The starting design is an 82-residue minibinder aimed at PhoU, a phosphate-specific transport system accessory protein from Sphingomonadales. At the outset, the model cannot place it on the target with any confidence.

Target: MDMSHLKTSHTVSAFDDEIVDIAVAINTMCDAATRALDASIDALVHGDEEDAQRLIQADLHLDELESDLEKKVMRSIALRAPVADDLRYLVMAIRIGAMLERSGDHAKNMAKRVGMVDLTNAAPLMHKLREMTRLGTSMLGQSVDCFNRSEASLATVVRDRDAQLNRHFDEFTEMVSAAMRDDPGFVDTGVQLLFISKQLERVGDYAKNIAGSAHYIITGEHL

Starting design: MDFEELLEELIDAFDKFIGNTKDPALRPRLKALRSRAISYFKAIDDIVGGLDDGFDFRPRVLRSFIDFFFKLLQREVRKEEE

Computed backbone of the complex, before any changes:
């Protein structure tokens, strides 16, 4: 009995459903990562160590989401024998998921510093960190939209925004350095703020790499 | 660790598993799965190697594939024994 006709029809329909599930999983991870980054800055600004501790523990959920995404992809490879563009999409989905999980790790690293920062006379620095966070979370969202909506033009937007984030990082570094020179009592807080700002700079790098992966899938060319 | 080292790890894992399988009727199917796994391993590596991403993504993805496909191999043996 030749079952290849029925298997082929079922395989194509089931694969389309799996692609939708993978796209949904990536959106869920992006939402979790951006919420973690926003909550980490809120905890920092308010000195809320209890919320910071909840954020540290919630990062385990993002790790689980990445593991589930990998399982979906590997199952699809094993069952559907995808080739060419389909295999490339699936490999890129794993890569994108890993970068979203890493972005959540950076939020966790920021939350770990909440109790180490003295917010006295730090309002301009906090405003800058909020701006950097807003830019980084927007870039992550746009990079995932680039992938899920096949909108290659969003990859150049994300790249340009990464350049802007890097300029904010450089400006922030100068502001902290100046505050340390002006008041040696600020040094301990300043070191923590430099560490926190570096986490946001790395989130921008991941968003740029997600967008680059999406651009490659859409156009076949590297950005 | 580079592609050749990971490929050798994949091949060694399959050959060890196939060598320990007592039912000779399973060996041709297990060898076919081995050949399929090697083919996908090479295809995945080609895709990842073309990205030039600078992250430690390439070995992690290849190891994840090794682990998952080995579990698939184990499941095929159990299904045939039923």

All structures and outcomes here are computed, and none has been checked by experiment. Mutations are always in the binder, and the residues named as their contact partners belong to the target.

In terms of binding the target, I47W presumably makes the binder inferior to the starting design. Neither isoleucine nor the bulkier tryptophan at this helix 2 position yields a reliable pose, so contacts cannot explain the drop.

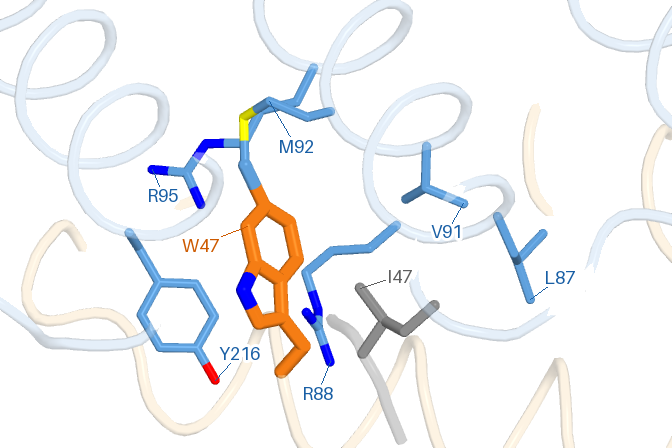
I47W near target L87, R88, V91 and M92, with the old side chain gray, the new one orange and target residues blue. Throughout, dashed lines are the polar contacts of just the one model drawn; the description keeps to bonds found in a majority of the models.

F68A/F69V likely favors complex formation. With these smaller side chains in helix 3, the binder finds a defined pose in which A68 rests against target M74 and I77, while V69 has no consistent partner. Less bulk may let the helix seat itself, though the two effects cannot be separated here. This variant becomes the current lead.

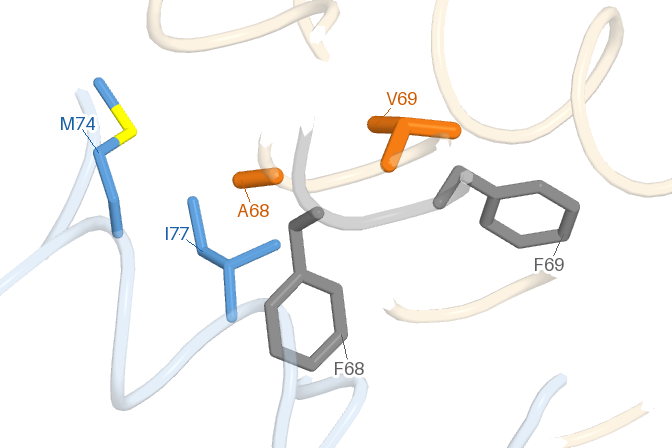
F68A/F69V by target M74 and I77, with the old binder superimposed on the new pose.

Judged against the current lead, the Y40D/R58K variant's predicted hold on the target is far looser. Y40, in helix 2, lies against target I77, A81 and L87 and hydrogen bonds to the P82 backbone. R58, in helix 3, forms a salt bridge with target E101, close to the like-charged R102. The variant has no dependable pose. Lysine keeps the charge, so replacing a ring with a short acid on a nonpolar patch is the likelier, but unproven, cause.

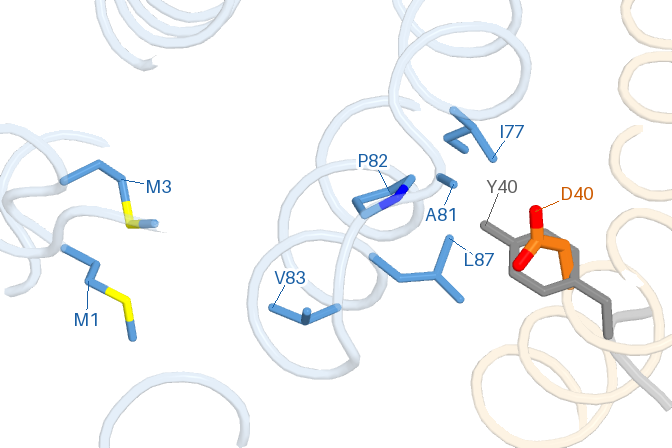
Y40D with target I77, A81, P82 and L87.

In the I47F variant, the binder's modelled hold is weaker. I47 nestles against target L87, R88 and V91, and with phenylalanine the pose becomes uncertain. Both aromatics tried here fare worse, suggesting that the site suits a compact aliphatic side chain.

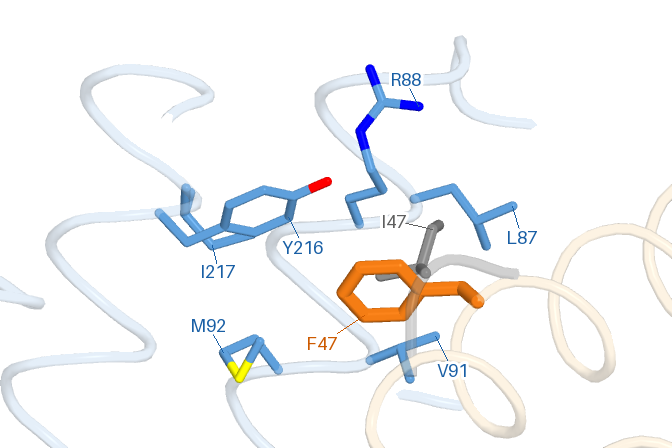
I47F with target L87, R88, V91 and M92.

F65N/A68K presumably makes a far poorer binder than the current lead. In helix 3, F65 covers target M74, I77, V91 and I94, with A68 alongside on M74 and I77. The variant cannot be placed reliably, plausibly because an amide and a charge now face a hydrophobic surface. Either mutation could be responsible.

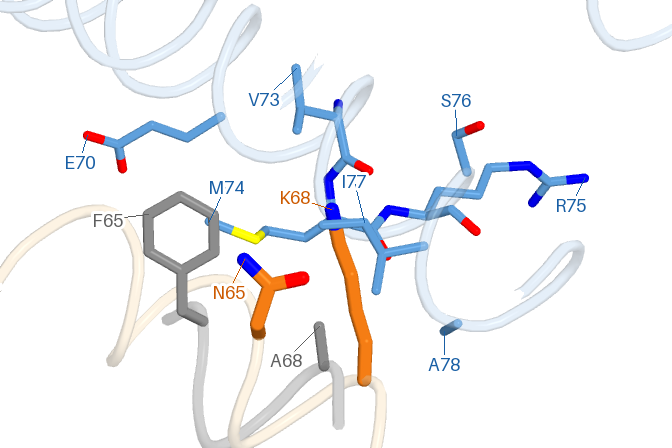
F65N/A68K superimposed on the earlier pose, near target E70, M74, I77 and A78.

F55I/F65A likely disfavors complex formation strongly. F55, in the loop between helices 2 and 3, lies across target R95, A98, M99 and R102, while F65 covers its hydrophobic patch. With both rings gone, no clear pose remains. Losing F65 is common to this variant and the previous one, which hints at its importance without isolating it.

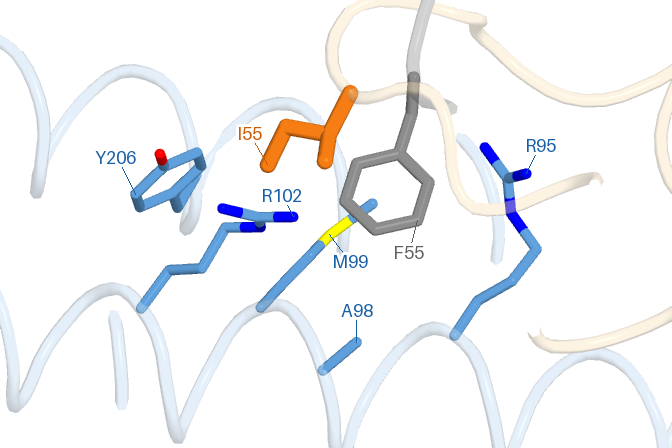
F55I with target R95, A98, M99 and R102.

Against the current lead, R36P gives a predicted hold that is neither firmer nor looser. R36, in helix 2, has no lasting contact, whereas proline touches target M1 and M3. Binder R75 gains a hydrogen bond to the target L79 backbone and binder E76 meets L6, but I44 leaves V91. These changes seem to add up to little, and the mutation is not kept.

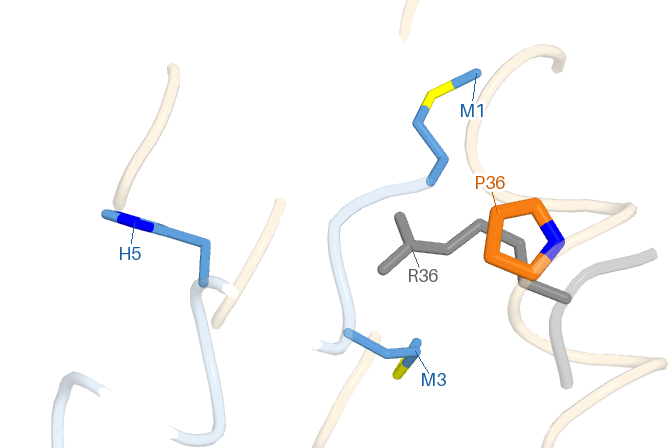
R36P with target M1, M3 and H5.

In the L51A variant, the computed hold is essentially unchanged. Loop residue L51 sits against target M92, R95, S213 and Y216. Alanine gives up that packing but makes a backbone hydrogen bond to H222, and binder R75 again reaches the target L79 backbone. The new bonds may offset the loss. The lead keeps its leucine.

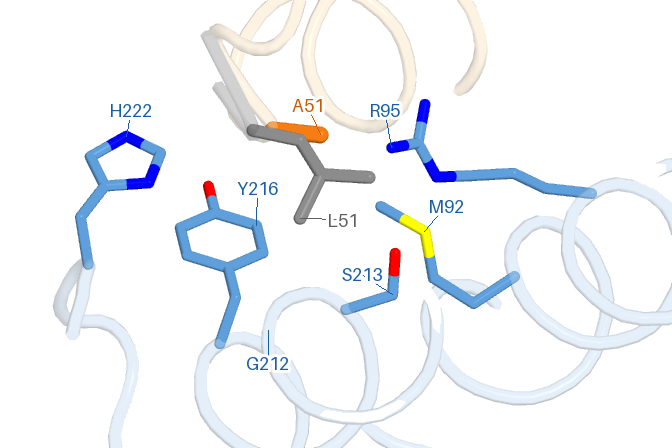
L51A with target M92, R95, Y216 and H222.

V61I presumably makes the binder superior to the current lead. V61, in helix 3, only grazes target E70, M74 and I94, while isoleucine, one carbon larger, settles against M74 and I94 and probably fills the space better. The pose shifts too. R36 now touches target A81 and hydrogen bonds to the A78 backbone, and Y40 bonds to the A81 backbone. Meanwhile I44 loses L87, F55 loses R95, and the R58 salt bridge to E101 breaks. V61I is carried forward.

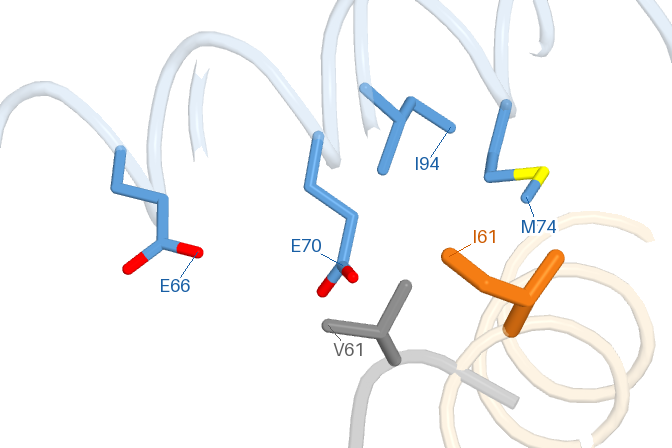
V61I with target E66, E70, M74 and I94.

F65W likely leaves complex formation unaffected. In the shifted pose, either ring lies on target M74, I77 and A78, although with tryptophan binder I44 loses touch with I77. The site appears to accept a larger aromatic without rewarding it, and F65 stays.

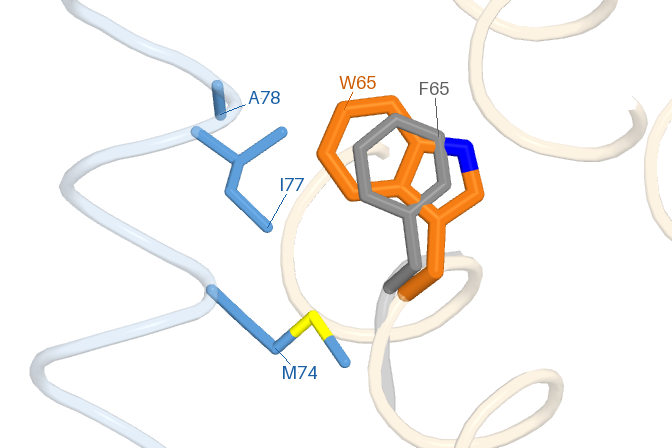
F65W with target M74, I77 and A78.

Judged against the current lead, the F55E variant's predicted hold is firmer. By now F55 has no persistent target contact, and glutamate has none either, but nearby binder D53 gains contact with target R95. The benefit may be indirect, from a rearranged loop or from added negative charge near the target's arginines. F55E joins the lead.

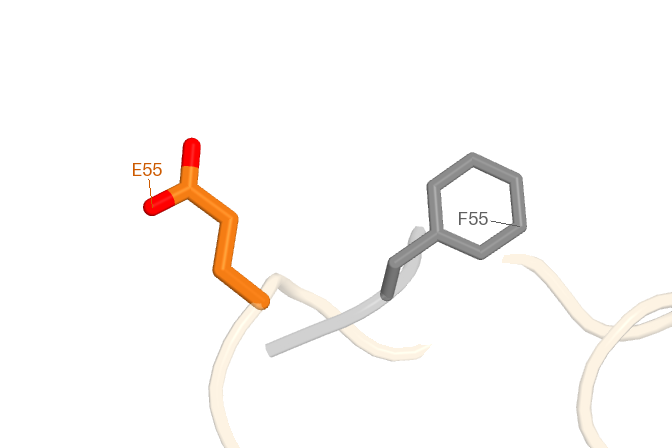
F55E, with no target residue near enough to be drawn.

In the R36Y/L72V variant, the modelled hold is much weaker. Tyrosine touches target A81 as arginine does. In helix 3, valine keeps leucine's contact with target A78 and adds L79, while binder F65 loses A78. These modest differences do not account for so large a drop.

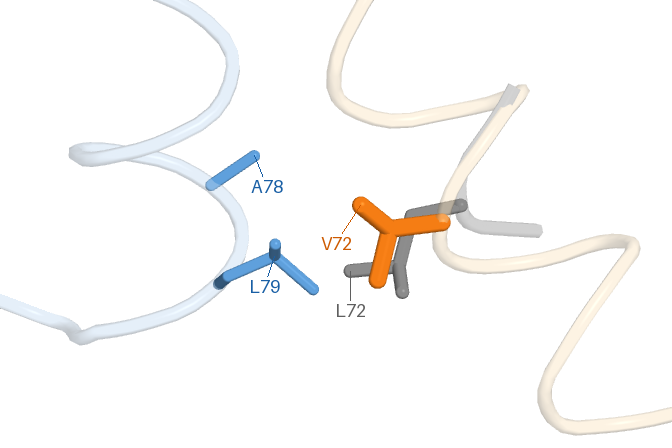
L72V with target A78 and L79.

L51T presumably makes the binder far inferior to the current lead. Threonine retains leucine's contacts with target M92 and R95, adds Y216 and hydrogen bonds to R95. However, binder D53 loses R95 and F57 loses I94. Since alanine is tolerated in an earlier lead, smaller size alone is an unlikely explanation. A polar, beta-branched residue may instead unsettle the loop and its neighbors.

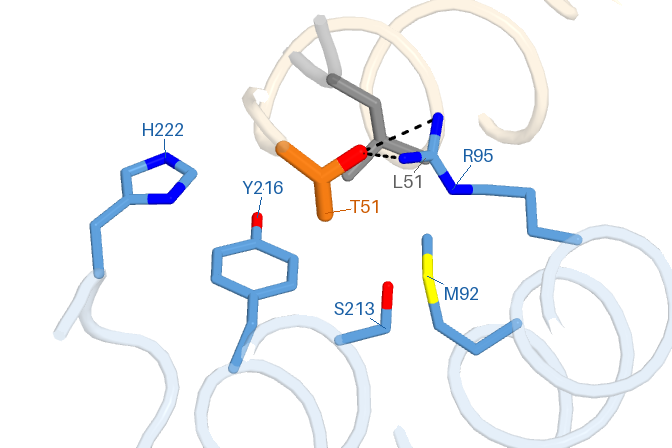
L51T with target M92, R95, Y216 and H222.

F57P likely disfavors complex formation by a wide margin. F57, early in helix 3, rests on target I94 and R95, and with proline the model finds no trustworthy pose. Proline removes the ring and constrains the backbone, and either could matter.

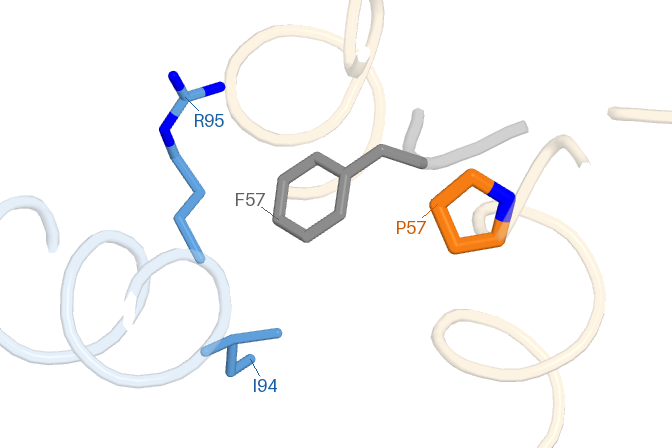
F57P with target I94 and R95.

Compared with the current lead, A68F has a looser predicted hold. Alanine touches only target M74, whereas the restored ring also reaches target R75 and A78. I61 gains V91 and S64 hydrogen bonds to E70, but R36 loses A81, I44 loses I77 and I61 loses M74. The ring seems to push other residues off their partners, supporting a role for F68A in the earlier gain.

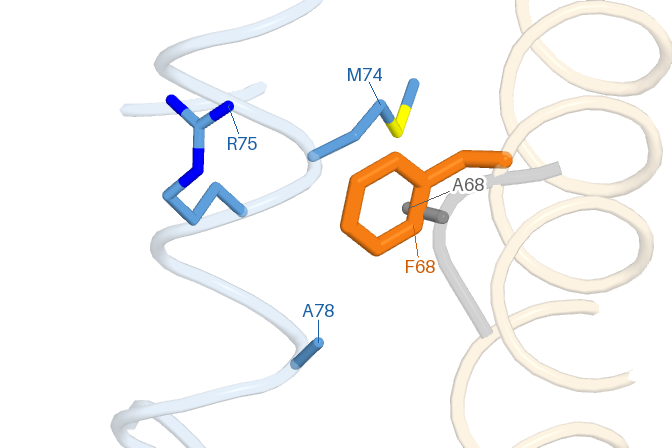
A68F with target M74, R75 and A78.

In the F57E/R60Q variant, the computed hold is weaker. Glutamate trades the packing of F57 on target I94 and R95 for a salt bridge with R102. Further along helix 3, glutamine replaces the R60 salt bridges to target E66 and E70 with a hydrogen bond to E70. Binder D53 also loses R95. The new polar contacts apparently fail to repay the combined losses.

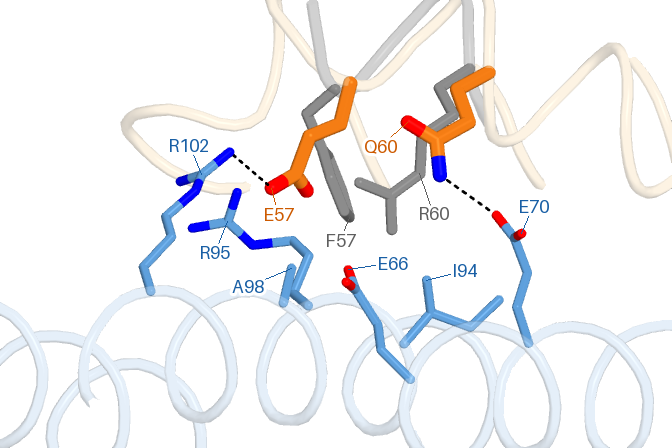
F57E/R60Q with target E66, E70, I94, R95 and R102.

G50K/L51F presumably makes the binder far superior to the current lead. G50, at the end of helix 2, has no stable contact, while lysine lies against target Y216 and makes a backbone hydrogen bond to H222. Phenylalanine keeps leucine's hold on target M92 and R95 and extends to Y216 and H222. Binder F57 also gains A98, and S64 hydrogen bonds to E70. Wider coverage near the target's C-terminus plausibly explains the gain, though neither mutation is tried alone. Both are kept.

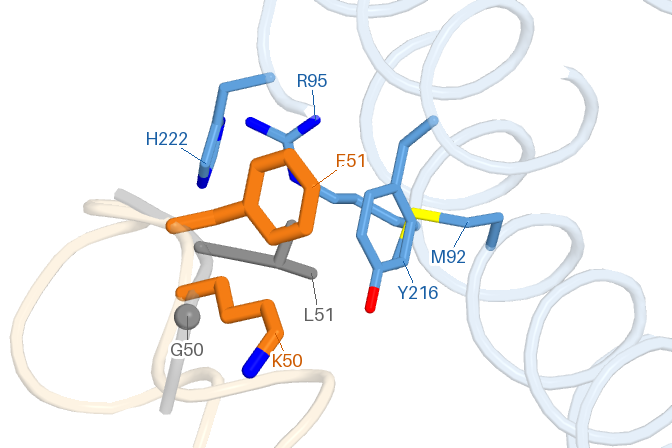
G50K/L51F with target M92, R95, Y216 and H222.

The best design overall carries G50K/L51F/F55E/V61I/F68A/F69V. It has a confidently modelled interface and is predicted to bind far better than the starting design.

Final design: MDFEELLEELIDAFDKFIGNTKDPALRPRLKALRSRAISYFKAIDDIVGKFDDGEDFRPRILRSFIDAVFKLLQREVRKEEE

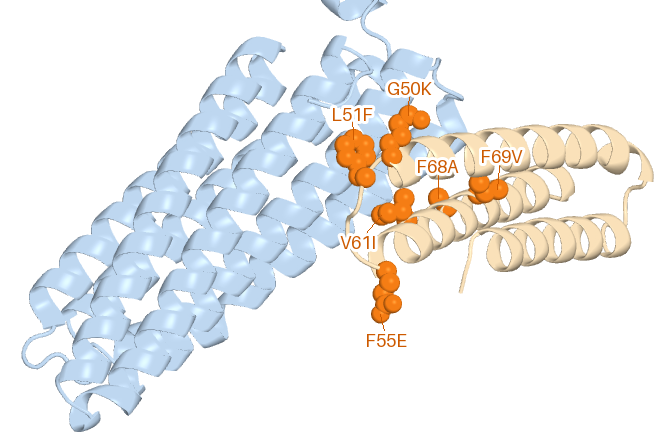
The final complex, with the target pale blue, the binder pale orange and side chains that differ from the start as orange spheres.

On this target, the predictions favor a hydrophobic center fitted closely to M74, I77, L87, V91 and I94. The binder supplies it with isoleucines at 44, 47 and 61, an aromatic at 65 and a small residue at 68. At one edge, binder Y40 combines packing with hydrogen bonds to the target A81 and P82 backbone, while R36 and L72 flank target A78. At the other, binder K50 and F51 together cover target M92, R95, Y216 and H222, with F57 on R95 and A98. Complementary polar residues complete the modelled interface: binder R60 pairs with target E66 and E70, S64 with E70, and D53 with R95. Glutamate is preferred at binder 55 once that position is out of contact.

The predictions argue against aromatics at binder 47, phenylalanine at 68, threonine at 51 and proline at 57. They also discourage giving up the rings at 40, 57 and 65, although that evidence comes mostly from paired mutations. Extra contacts at a mutated site are not enough when they come at the expense of neighboring ones.